The target, a DUF6263 family protein from Sphingobacterium (possibly a single domain of it): MEKMFTTQYPDYAIAPGESWTEENELPEFNAVAKTTYTFVEKNNQGYKFNISGSVIDNEGKTVGETKGYTISDPKTLLTIYTQSETDLEVSGAKLKTSMELKKL

The starting nanobody: QVQLQESGGGLVQAGGSLRLSCAASGSTSSILVMGWYRQAPGKEREFVAAIDRTGTTNYADSVKGRFTISRDNAKNTVYLQMNSLKPEDTAVYYCAVRFFHNILKAYWGQGTQVTVSS

Co-folded model of the target and the binder:
């Protein structure tokens, strides 16, 4: 099993304003995605995290950016809701896409 | 919502050739790139080759010059021609796709076994 593209949180308590970064290889594009999650607050829906990400090619050029947020269940840390928007310049095209995920 | 079906694996002697196929069906309209990974026993899954919708290809260094990836856009099918096979190429080969809407997530097929005997 590959270690994860889905790990979003550290295994310890985190204070508002604290952040962590994940890297994900994208060998199909000779690029790496770097995603920073920042804890914003616990609200009446759960833990809110801001998402800020960059996709950087093997020459160090930024070819994509993502911004958004997620809300996670404070007991299980599973995602309840996420919304993000991504700008990409890959495969010869400029793309803007958005994603919204809600728990079943 | 995408389904990936691999075929073409099997047993072959060193120096031989195999051609793998992966057909994508279902929600295929936003596929950005299709490719192959492989996993040998006791090792982590590794990238082999990919081709994007413009025909641009990328290969792992270990297979350059021996493997060729190609795509039939009309059939949403990717092919991996594997020549000059070595015992080190023995692995389960997985078809993988990434979509425009979430390039961090790869979707995988069930895998097909390639075994290269010396």

The site combined strand residues of the target, including L26, L88, V90 and L95, with loop residues such as P27, E28, F29 and S91. Numbering runs sequentially along each chain, without an antibody scheme. All structures and binding outcomes here came from computation, with no experiment behind them.

At the start, the nanobody surrounded target E28 with V33, Y37, F47, A50 and R98, of which Y37 gave it a hydrogen bond and R98 a salt bridge. Nanobody L32 lay against target F29 and V90, D52 hydrogen-bonded to target S91, and F100 and I103 reached the target's leucines. Each mutant was built on, and compared with, the best design so far, called the template.

The first mutant combined L32E in CDR1 with N58D in CDR2, a change that seemed to hurt predicted binding badly. No reliable pose emerged. L32 had rested on hydrophobic target F29 and V90, a poor setting for a charge, while N58 had only grazed target P27 through N30, where an aspartate might be repelled by E28. Either mutation could have been responsible.

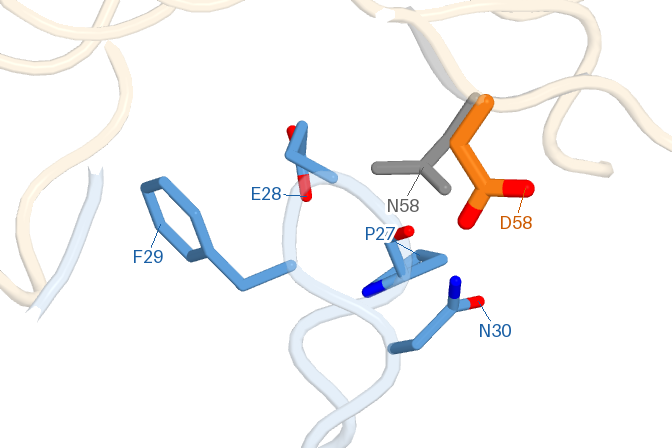
N58D laid onto the template's pose beside target P27, E28, F29 and N30, with the old side chain gray, the new one orange and target residues blue. Here and below, any dashes link polar atoms that lie close in one sampled model; the discussion ignores those that don't recur across predictions.

In terms of predicted binding, F100L in CDR3 was an improvement over the template. The phenylalanine had packed against target L95, and the leucine kept that contact while adding target T97. A smaller, branched side chain may have settled onto this strand more easily than a flat ring. F100L was carried forward.

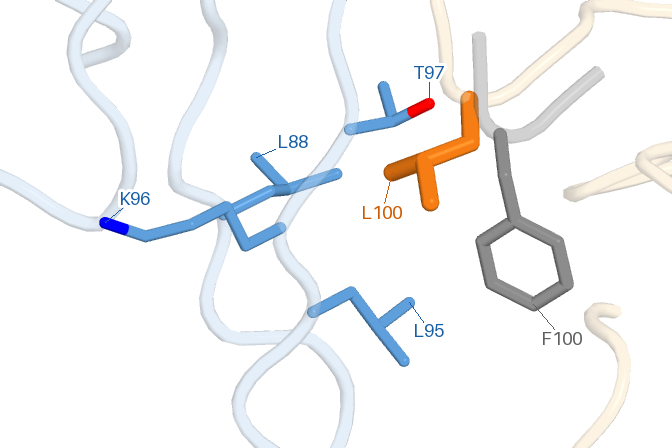
F100L with target L88, L95, K96 and T97.

I'd call R98T in CDR3 a heavy loser for predicted binding. The arginine had lain against target L26 and paired its positive charge with target E28. Threonine is short and neutral, so it probably could do neither job, and the mutant had no dependable pose.

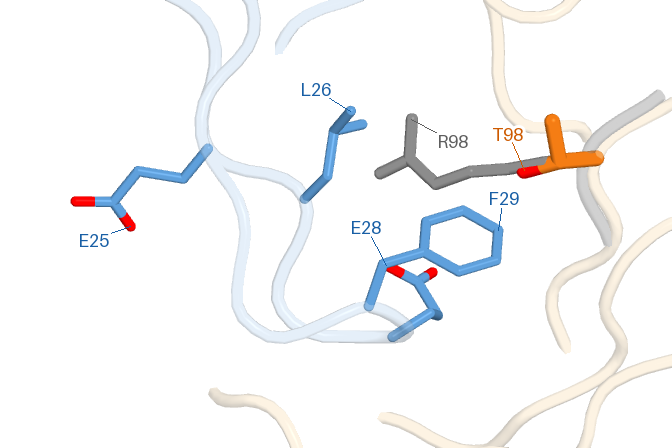
R98T laid onto the template's pose near target E25, L26, E28 and F29.

Introducing R98H and H101G together in CDR3 brought a steep decline in predicted binding. Again the complex could not be modelled with confidence. Histidine is shorter than arginine and mostly uncharged, making it an unlikely partner in a salt bridge with target E28. H101 had only brushed target T97 through M99, but glycine could have loosened the loop, so the blame could not be assigned.

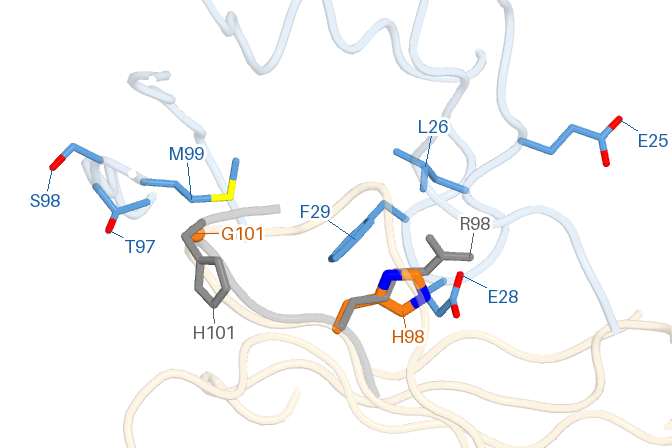
R98H and H101G laid onto the template's pose near target E25, L26, E28, F29 and T97 through M99.

Basically, N58R in CDR2 with L104Q in CDR3 pushed predicted binding upward. In this template, N58 had hydrogen-bonded to target N30 and the backbone of E28. The arginine instead bonded to the backbone of target P27 and lay against N30, bringing positive charge to an acidic loop. The glutamine kept the leucine's contact with target N24 but gave up L26. Elsewhere, nanobody I103 gained target F29, and T54 lost a hydrogen bond to target S91. Both mutations entered the template, with their separate contributions unknown.

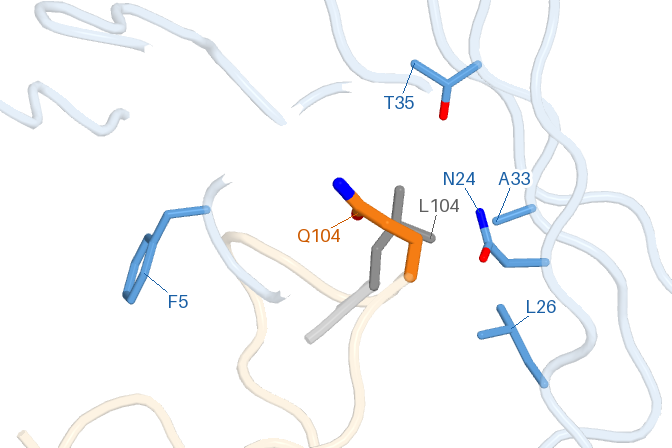
L104Q with target F5, N24, L26, A33 and T35.

Upon Q104T, the complex was predicted to form about as readily as before. Threonine touched target N24 just as glutamine had, suggesting that a shorter polar side chain served equally well. The template kept Q104.

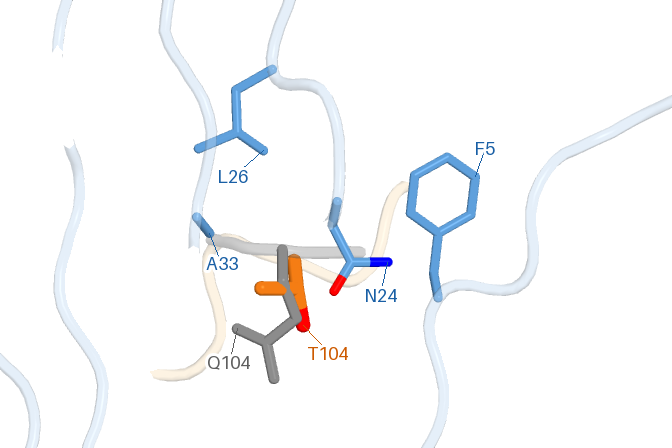
Q104T with target F5, N24, L26 and A33.

The paired change of V33S in CDR1 and I103Y in CDR3 seemed to help predicted binding. The serine stayed against target F29 but dropped the valine's contact with E28. Nanobody residue 103 traded target L26, F29 and L88 for A33, V55 and T86, and gained a hydrogen bond to target T66. Tyrosine plausibly suited this patch by offering a ring for packing and a hydroxyl for the threonine. Nanobody R53 also picked up target L95. Both mutations were carried forward, and neither could be credited alone.

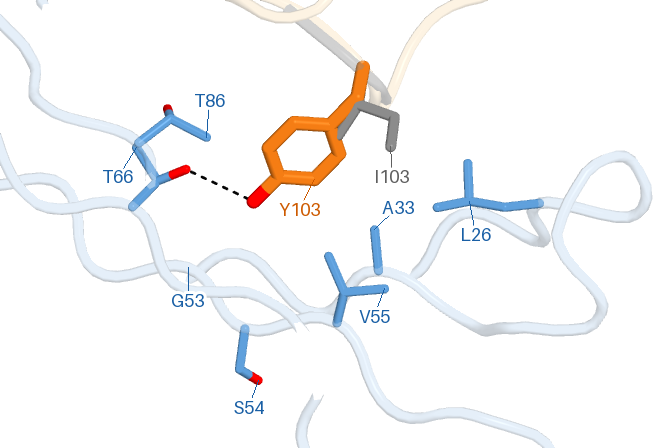
I103Y with target L26, A33, G53, S54, V55, T66 and T86.

In terms of predicted binding, Q104T, now made on the new template, was neither a gain nor a loss. Both side chains again met target N24, so the tyrosine next door had apparently not changed what this position tolerated. Q104 stayed.

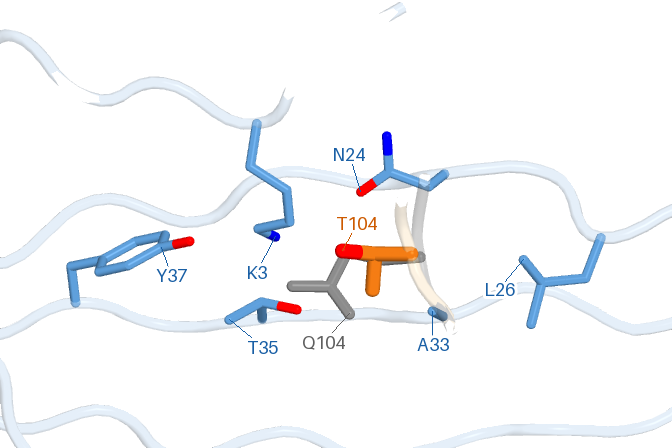
Q104T with target K3, N24, L26, A33, T35 and Y37.

I'd call L32F in CDR1 a major loser for predicted binding. The phenylalanine touched target F29, L88 and V90, as the leucine had, while nanobody R53 lost its contact with target L95. The contacts hardly explained so large a drop. Perhaps the ring was too bulky for a space that leucine filled well, since touching the same neighbours does not guarantee the same fit.

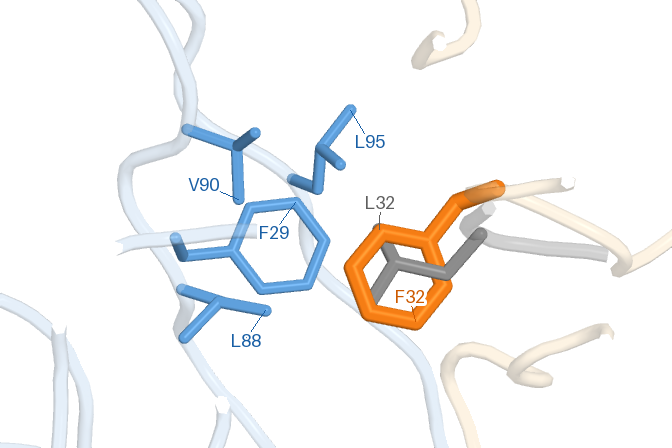
L32F with target F29, L88, V90 and L95.

Introducing A50S in CDR2 with Y103R in CDR3 gave a sharp decline in predicted binding. The model found no convincing pose. A50 had sat against target E28, where an added hydroxyl might have disturbed the packing. Arginine at 103 removed the tyrosine that had bonded to target T66, and would have brought a charge toward uncharged A33, V55 and T86. The two effects could not be separated.

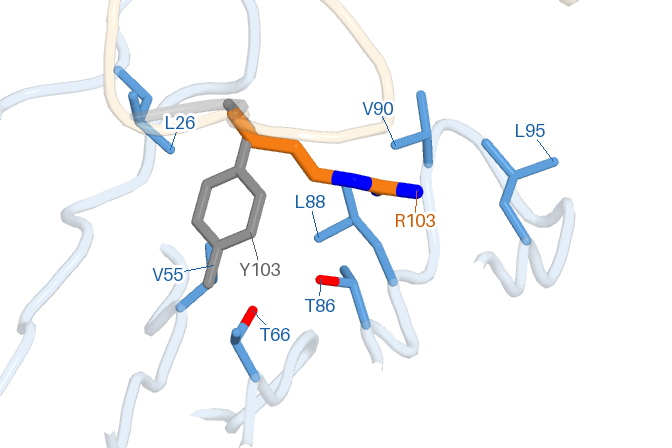
Y103R laid onto the template's pose near target L26, V55, T66, T86, L88, V90 and L95.

Basically, S33T in CDR1 with L100Y in CDR3 pushed predicted binding far downward. The threonine kept target F29 and added E28, and nanobody Y103 gained target L26. However, where L100 had spanned target L88, L95 and T97, the tyrosine reached only L95. This echoed the original phenylalanine and suggested that rings fitted poorly here, although S33T may have contributed.

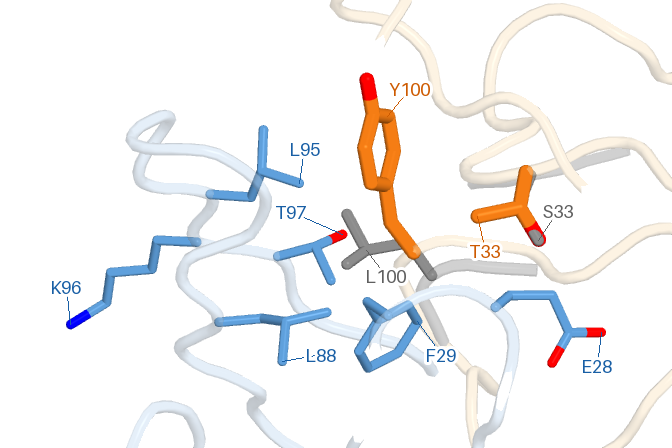
L100Y and S33T with target E28, F29, L88, L95, K96 and T97.

Upon R98Y, the complex was predicted to form far less readily. No trustworthy pose remained. Tyrosine is large and can donate a hydrogen bond, but it cannot replace the salt bridge to target E28. Taken with R98T, this suggested that neither a hydroxyl nor bulk could stand in for arginine's long, charged side chain.

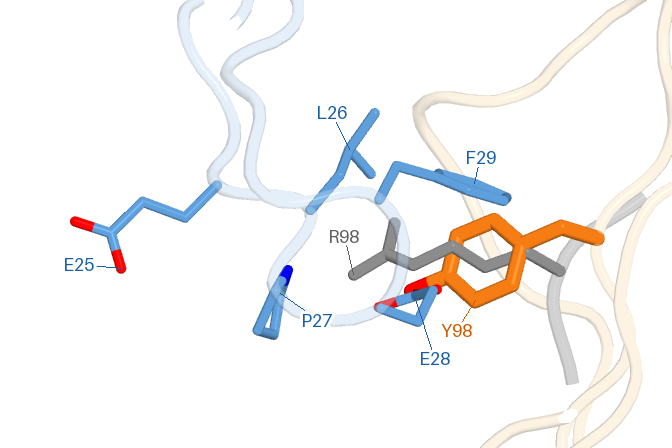
R98Y laid onto the template's pose near target E25 through F29.

Changing D52I in CDR2 together with Y103I in CDR3 seemed to hurt predicted binding. I52 kept target V90 and added F29, but lost the aspartate's hydrogen bond to S91. I103 kept target V55 and returned to L26, F29 and L88, giving up A33, T86 and the hydrogen bond to T66. Nearby, nanobody T54 shifted from target S91 to V90, L100 gained target T86 and K96, L32 lost target V90, and R53 lost target L95. The new packing apparently did not make up for the lost polar bonds and contacts, though neither mutation was tested alone.

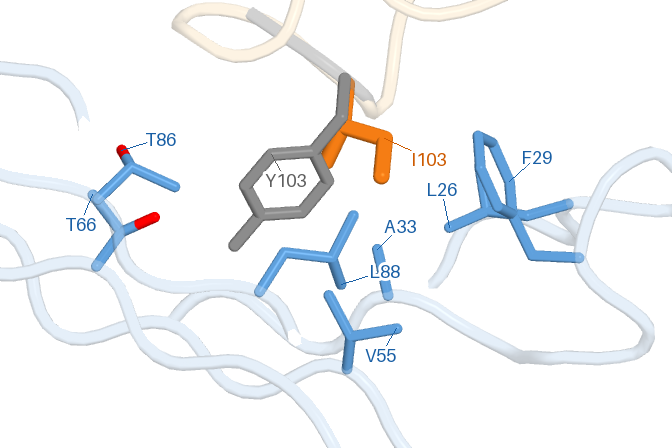
Y103I with target L26, F29, A33, V55, T66, T86 and L88.

In terms of predicted binding, T56A in CDR2 was about level with the template. The threonine had packed against target S91 and hydrogen-bonded to it, whereas alanine scarcely reached it. Nanobody D52 also lost its contact with target V90. The threonine's bond was apparently dispensable, perhaps because D52 still bonded to the same serine. T56 was retained.

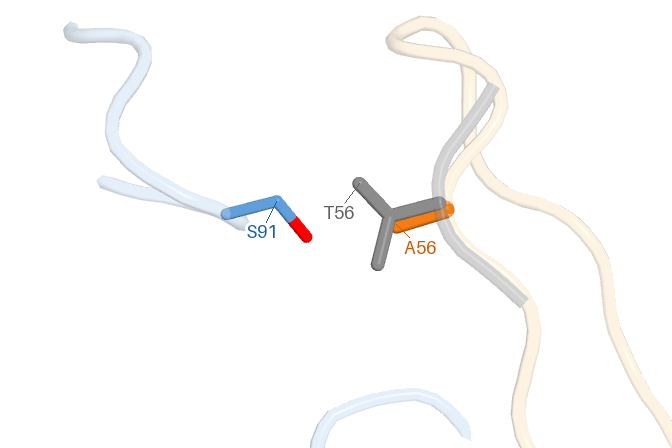
T56A with target S91.

I'd call R58K in CDR2 with Q104G in CDR3 a heavy loser for predicted binding. Lysine kept the charge but lost arginine's bond to the backbone of target P27 and its packing on F29, instead touching E28 and bonding to N30. Glycine left little contact with target N24. The surroundings shifted too: nanobody S33 left target F29 and bonded to E28, Y37 lost its own bond to that glutamate, D52 gained target F29, and L32 lost target V90. This rearrangement, or a more flexible CDR3, could have caused the drop.

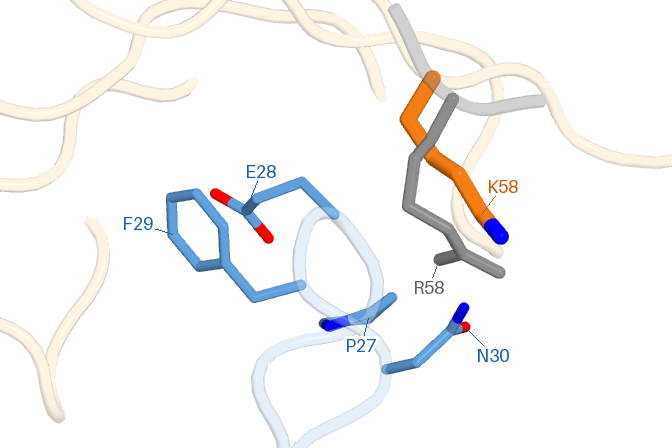
R58K with target P27, E28, F29 and N30.

Introducing R98K and Q104F in CDR3 produced a large decline in predicted binding. Lysine preserved the salt bridge to target E28 but no longer lay against L26. Phenylalanine still touched target N24, while nanobody Y103 gained target L26 and L88. Charge alone may have been insufficient at position 98, but a bulky ring beside the polar asparagine could also have been costly.

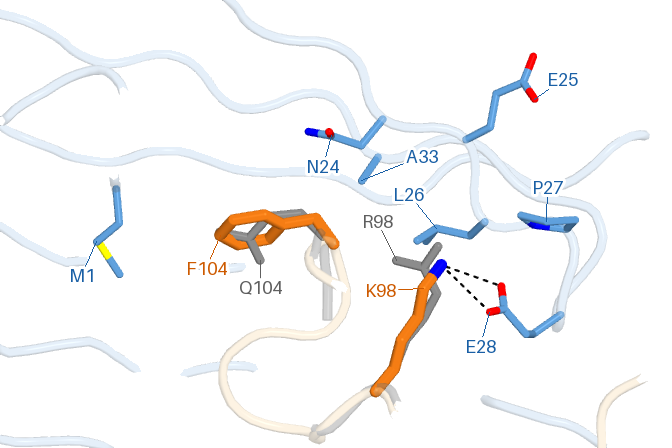
R98K and Q104F with target M1, N24 through E28, and A33.

The best design overall carried V33S, N58R, F100L, I103Y and L104Q. It had a confidently modelled interface and was predicted to bind far better than the starting nanobody.

Its sequence: QVQLQESGGGLVQAGGSLRLSCAASGSTSSILSMGWYRQAPGKEREFVAAIDRTGTTRYADSVKGRFTISRDNAKNTVYLQMNSLKPEDTAVYYCAVRFLHNYQKAYWGQGTQVTVSS

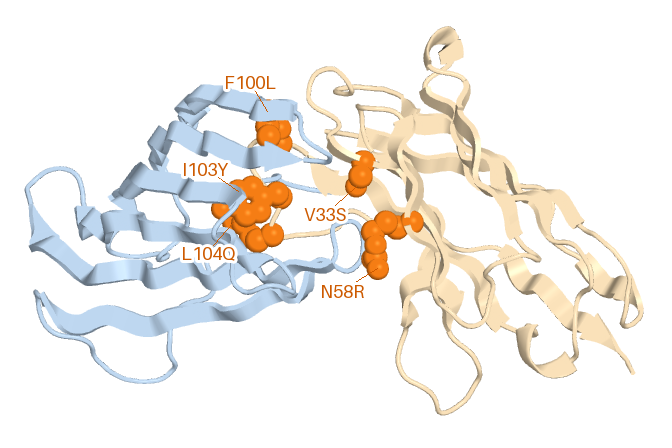
The whole final complex, with the target pale blue, the nanobody pale orange and the side chains that differ from the start as orange spheres.

For this target, the predictions favored a binder built around the loop from P27 to N30. They called most clearly for arginine at nanobody position 98, pairing with target E28 and lying against L26, since every mutant that replaced it fared much worse. Nanobody Y37, F47 and A50 completed the surroundings of that glutamate. Arginine at 58, bonding to the target backbone, and a small serine at 33, against target F29, were also favored, though each was tested only alongside another mutation.

On the hydrophobic patch formed by target F29, L88, V90 and L95, the predictions preferred leucine at nanobody positions 32 and 100. The best design also used tyrosine at 103 to pack on target A33, V55 and T86 and bond to T66, and aspartate at 52 to bond to target S91. Position 104 accepted glutamine or threonine, and position 56 threonine or alanine. The clearest things to avoid were neutral residues at 98 and aromatic rings at 32 or 100. On the weaker evidence of paired mutations, the predictions also disfavored acids at 32 or 58, lysine in place of arginine at 58 or 98, arginine at 103, and glycine or phenylalanine at 104.